# Design review: a nanobody against HPr

The target is the bacterial phosphocarrier protein HPr.

Target sequence: MAERSVQIVNKHGLHARPAAEVVKAASRFKADITICRDDLEVNGKSIMGVMMLAAEFGATITLRATGPDADDALEALTTLVASRFGEA

Starting nanobody, numbered sequentially along the chain: EVQLLESGGGEVQPGGSLRLSCAASGFTISSYPMSWYRQAPGKQREWVSTIFRGGYIFYAESVKGRFTISRDNAKNTLYLQMSSLRAEDTAVYYCAKLVFRDDRIRGITIVIFYWGQGTLVTVKP

Folding the sequences together gives this model.
Amino acid sequence: MAERSVQIVNKHGLHARPAAEVVKAASRFKADITICRDDLEVNGKSIMGVMMLAAEFGATITLRATGPDADDALEALTTLVASRFGEA
Amino acid sequence: EVQLLESGGGEVQPGGSLRLSCAASGFTISSYPMSWYRQAPGKQREWVSTIFRGGYIFYAESVKGRFTISRDNAKNTLYLQMSSLRAEDTAVYYCAKLVFRDDRIRGITIVIFYWGQGTLVTVKP
């Protein structure tokens, strides 16, 4: 199991469009992906799960991956957050 | 010293093709995620494509099917093959090296971007 904590840096946070981007990226990998905010844990491959995090600008989320491509998954997801999900 | 030198930009007609190159020095290109970004006049820099250390490749929806990112590890060079070019592809294209760094005070991982100087692609109207 591997994990990284990252900060949400796009203005509108983790809502419908960024959540879809997360799910699309996560679904490329065989690893089980969990995303955590505070005590809430959600399936990173579930659009409804990711949206339930309600992670706003400045929030810290933890990306966890377990599986053969876990490190690759974390690398891709960390980069997606840092690129502001294609938003300002 | 990390250096990224883009080349291959120029003027092209709609529907045309160009191949951009990014020659890297000071590091081994296959050891880091490498990206292409672009910036049209008056707009924010926008992501185009990334190739990760494990060989996974991602594209922005606007370029998927038309652009191909690749790397030649023997030449330490990143490429972007562009085809079916459109006027909206006009921009300065930047190569980027991505470095993950732990910020232990905030308990997060941040991504540090190292940018090249850019190469201009102009798609004529």

All structures here are computer models, and all effects on binding are predicted from them rather than measured.

## I57T

It seems that I57T, placed in the starting baseline, is inconsequential for predicted binding. This CDR2 position hydrogen-bonds to target R28 through its backbone before and after, which probably explains why a smaller, polar side chain is tolerated. The baseline stays as it is.

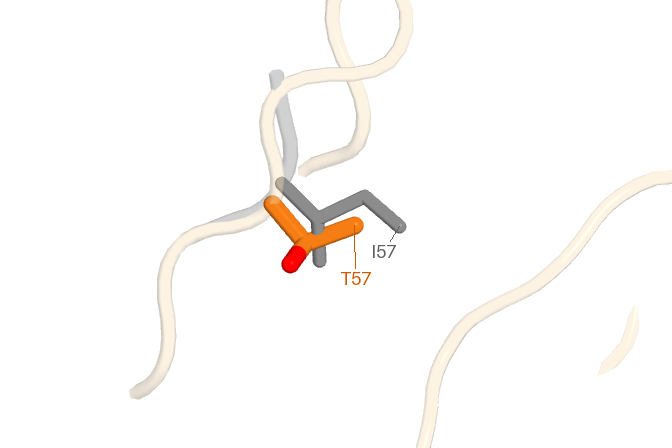
I57T is shown with the old side chain gray and the new one orange; target residues, blue in the close-ups, are too distant to appear here. The close-ups each come from a single predicted structure, whose polar contacts are dashed; the description keeps to bonds found in a majority of the models.

## T109D

Carrying T109D, the modelled complex appears far less stable than the baseline. In CDR3, T109 forms a backbone-to-backbone hydrogen bond with target S5. Aspartate keeps it, adds a bond to the S5 backbone and rests against target R4, while binder R53 loses its backbone bond to target E75. These contacts do not readily explain so large a loss, though aspartate may suit an extended backbone less well than threonine does. T109 stays.

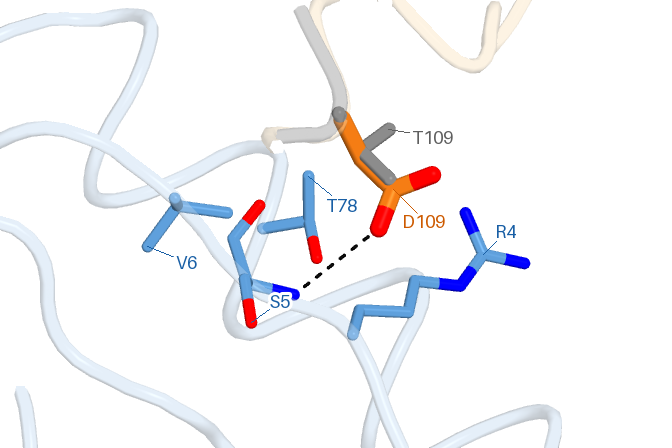
T109D is shown with target R4, S5, V6 and T78.

## F58R

For the F58R design, the predicted strength of binding persists. The CDR2 phenylalanine lies against target A25, R28, F29 and A76. Arginine gives up that patch for a salt bridge to target E21, and binder I57 loses its bond to R28. Binder Y56 meanwhile leaves target D72 and meets R28 and A76, so the gains may offset the losses. The baseline keeps F58.

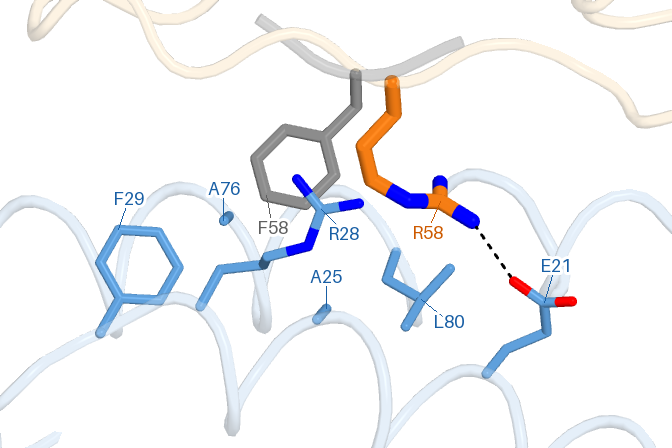
F58R is shown with target E21, A25, R28, F29, A76 and L80.

## I108G

Relative to the baseline, I108G is predicted to make the nanobody a poorer binder. The CDR3 isoleucine covers S5, V6 and Q7 on a target strand, whereas glycine only grazes S5 and V6. Binder R106 and T109 pick up contacts, but apparently too little to repay the lost packing and the extra flexibility of glycine. I108 is retained.

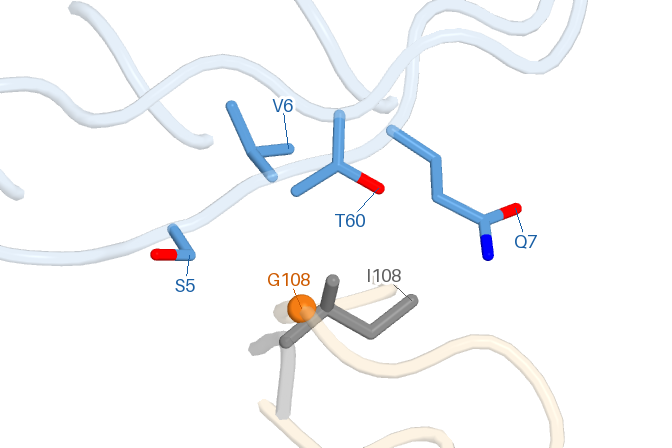
I108G is shown with target S5, V6, Q7 and T60.

## I57V and F58I

Should I57V and F58I be adopted, the target is expected to be held far more weakly. In the baseline, these CDR2 residues supply the backbone bond to target R28 and the aromatic packing around target F29. The new design cannot be placed reliably, so its contacts are unknown. Branched isoleucine may fit poorly where a flat ring or a flexible arginine is accepted, but neither replacement is tested alone. Both are dropped.

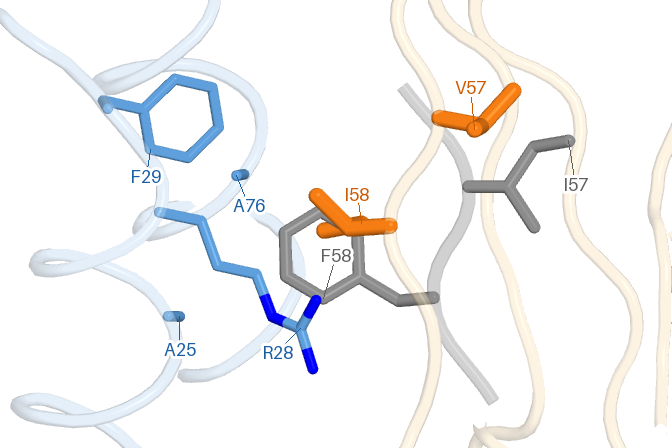
I57V and F58I are shown with target A25, R28, F29 and A76.

## F100P

Carrying F100P, the nanobody is predicted to bind far worse than the baseline. F100 in CDR3 sits against target R4, E75 and T78, and with proline no dependable binding arrangement emerges. Proline restricts the backbone and lacks an amide hydrogen, so it may distort the loop. It is not kept.

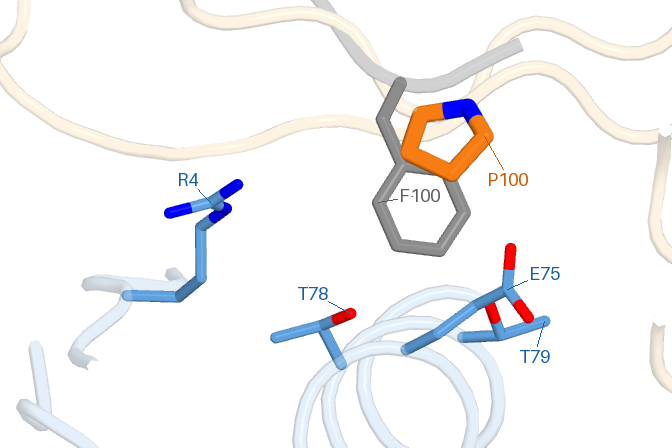
F100P is shown with target R4, E75, T78 and T79.

## G107N

Placed in the baseline, G107N seems to make little difference to computed binding. Glycine and asparagine alike only brush target S5, suggesting that this CDR3 position lies at the margin of the interface. The baseline keeps glycine.

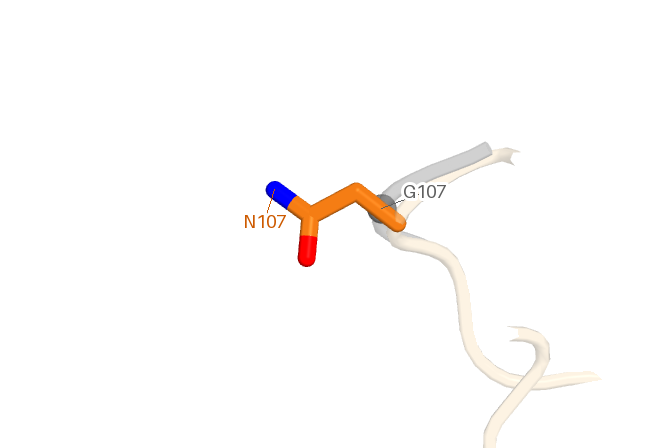
G107N is shown with no target residue near enough to draw.

## R53Y

With R53Y, the predicted complex appears much less stable than the baseline. R53 in CDR2 engages target E75 through packing, a backbone hydrogen bond and a salt bridge. The tyrosine design has no trustworthy placement, plausibly because a neutral ring cannot replace the charge pairing with this helix glutamate. R53 stays.

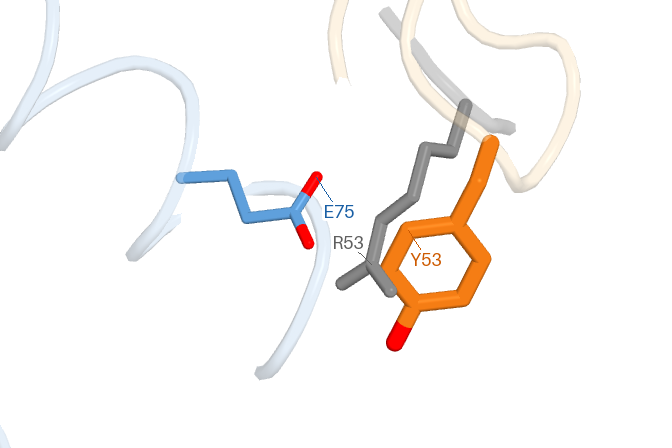
R53Y is shown with target E75.

## T109L

For the T109L design, predicted binding strength shrinks sharply. The baseline's backbone pairing with target S5 gives way to a complex too uncertain to interpret. Since both aspartate and leucine fare badly, the position may need threonine's compact, beta-branched shape, which favors strand-like geometry. Leucine is rejected.

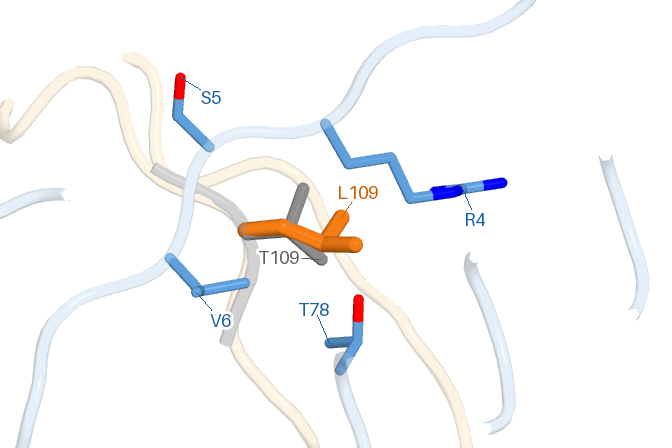
T109L is shown with target R4, S5, V6 and T78.

## Y56G and T109Y

Relative to the baseline, Y56G with T109Y makes a far poorer binder in the predictions. Glycine removes the CDR2 ring that leans on target F29 and D72, while tyrosine adds bulk where CDR3 pairs with target S5. The new contacts cannot be established, and either replacement could be responsible. Neither is carried forward.

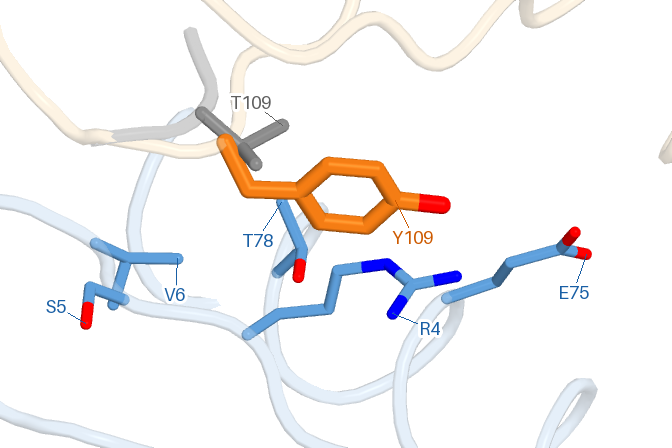
T109Y is shown with target R4, S5, V6, E75 and T78.

## Y56K and R106Y

Should Y56K and R106Y be adopted, the predicted hold on the target is much weaker. Binder Y56 again loses the ring that meets target F29 and D72, while R106 in CDR3 has only a glancing contact with target Q7 to lose. That makes position 56 the likelier cause, but the replacements are not separated and the design finds no reliable orientation. The baseline is unchanged.

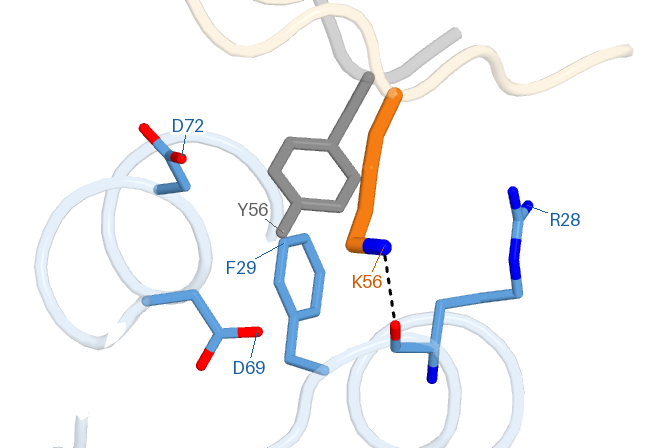
Y56K is shown with target R28, F29, D69 and D72.

## R53F

Carrying R53F, the nanobody is expected to bind far worse than the baseline. Phenylalanine cannot form arginine's salt bridge to target E75, and the bound geometry becomes uncertain. The agreement with R53Y suggests that this site needs arginine's charge or flexible reach, which rings lack. R53 is retained.

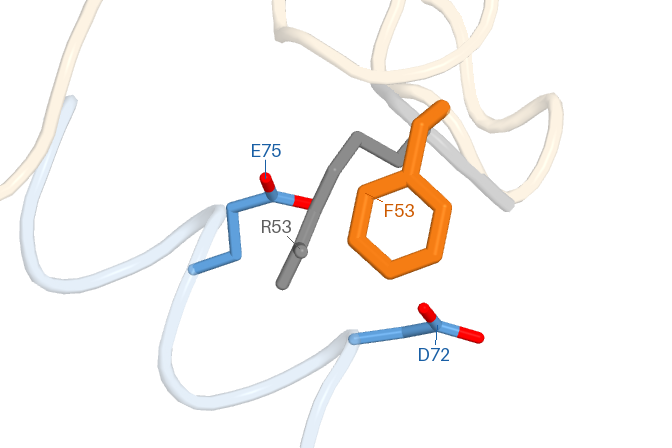
R53F is shown with target D72 and E75.

## F100E

It seems that F100E, placed in the baseline, is favorable to predicted binding. Glutamate keeps the CDR3 packing against target R4 and T78, gives up that against E75, and adds a salt bridge to R4. The charge pairing probably accounts for the gain. The ring is evidently dispensable, which supports a backbone explanation for F100P. This design becomes the baseline.

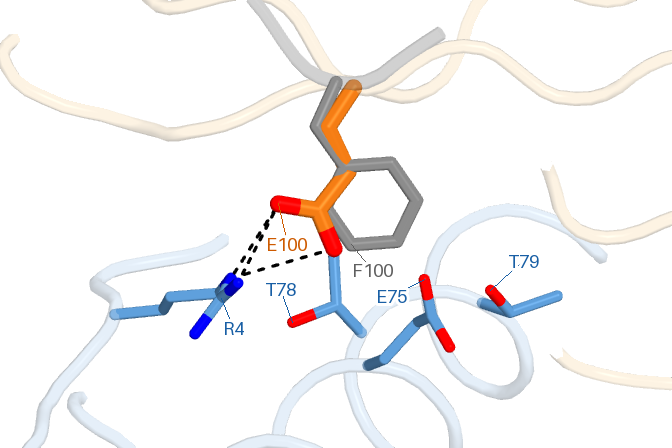
F100E is shown with target R4, E75, T78 and T79.

## F52L

Carrying F52L, the modelled complex appears more stable than the F100E baseline. Leucine in CDR2 touches the same target helix residues as phenylalanine: E75, A76 and T79. Elsewhere, binder P33 gains contact with target T79 and binder W47 with target S83, although binder F58 loses target F29. The smaller side chain may let the helix settle more snugly against the nanobody. F52L joins the baseline.

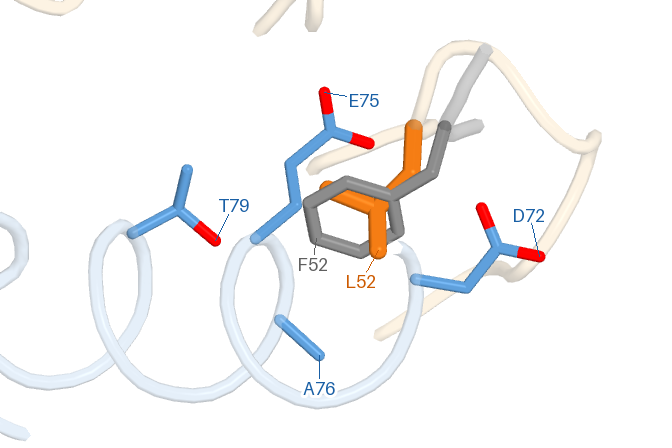
F52L is shown with target D72, E75, A76 and T79.

## I57T and D102Y

For the design with I57T and D102Y, predicted binding strength grows. T57 preserves the backbone bond to target R28, and CDR3 position 102 makes no consistent target contact as either residue. Binder F58 regains target F29, but the replaced residues' own contacts do not explain the gain. I57T alone is neutral in the starting design, yet the baseline has since changed, so the credit cannot be assigned to D102Y. Both enter the baseline.

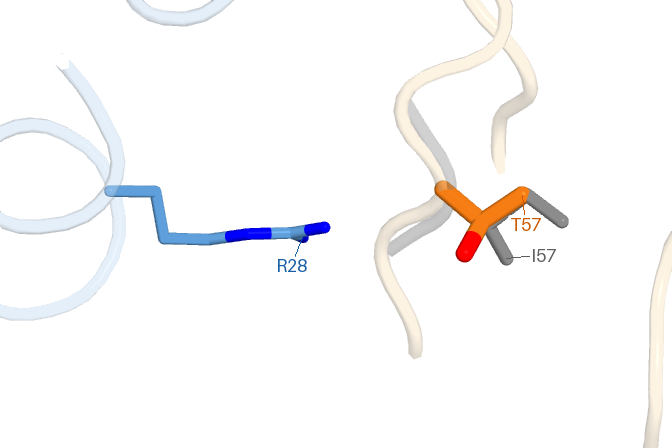
I57T is shown with target R28.

## F113Y

Relative to this baseline, F113Y yields a poorer predicted binder. The CDR3 phenylalanine rests on target A82, whereas tyrosine hydrogen-bonds to that residue's backbone. The bond may not repay the lost nonpolar packing and the cost of stripping water from the hydroxyl. F113 stays.

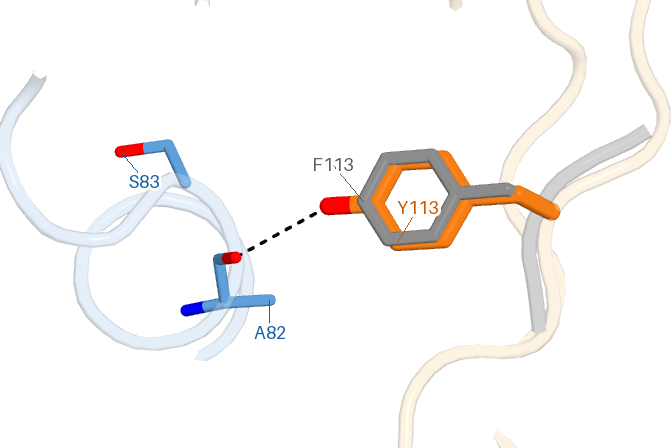
F113Y is shown with target A82 and S83.

## L52R and I108Y

Should L52R and I108Y be adopted, the target is predicted to be held far more weakly. In the baseline, binder L52 fits against target E75, A76 and T79, and binder I108 against target S5. The new design has no well-defined bound position. Arginine may bury a charge against the helix, or tyrosine may crowd the strand, but their effects cannot be separated. Neither is kept.

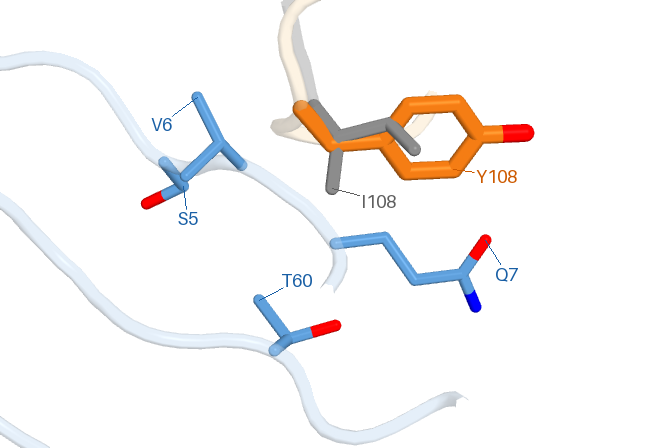
I108Y, laid onto the earlier design's pose, is shown with target S5, V6, Q7 and T60.

## F52L, I57T, F100E and D102Y together

The best design overall carries F52L, I57T, F100E and D102Y. It is predicted to bind far better than the starting nanobody, and its interface is modelled with confidence.

Final sequence: EVQLLESGGGEVQPGGSLRLSCAASGFTISSYPMSWYRQAPGKQREWVSTILRGGYTFYAESVKGRFTISRDNAKNTLYLQMSSLRAEDTAVYYCAKLVERYDRIRGITIVIFYWGQGTLVTVKP

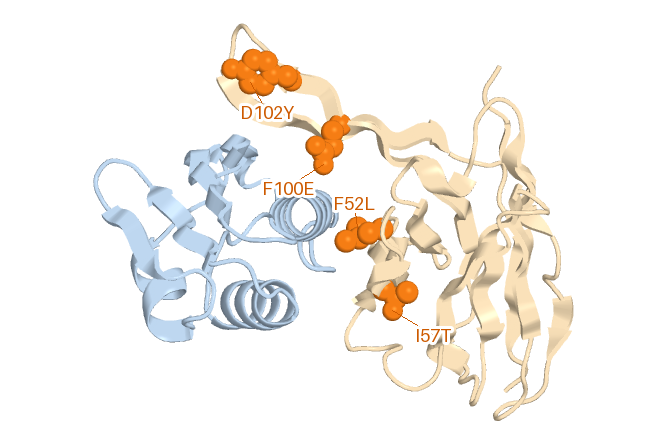
The final complex is shown with the target pale blue, the binder pale orange and the side chains that differ from the start as orange spheres.

## What HPr wants from a binder

Along the target helix from D72 to S83, the predictions favor nonpolar packing with a well-placed charge. Binder R53 pairs with target E75, leucine is preferred to phenylalanine at binder position 52, and phenylalanine to tyrosine at 113. Binder P33, W47, L98 and V111 complete this surface. Around target R28 and F29, the favored design uses aromatic Y56 and F58, although arginine is tolerated at 58. Position 57 bonds through its backbone and accepts isoleucine or threonine.

Along the target strand from R4 to Q7, the predictions favor glutamate at binder position 100 to pair with R4, a packing side chain such as isoleucine at 108, and threonine at 109 for backbone pairing with S5.

They disfavor aromatic rings at binder position 53, proline at 100, glycine at 108, and aspartate or leucine at 109. Removing the Y56 ring and introducing F58I, L52R or I108Y also warrant caution, though that evidence comes only from paired replacements.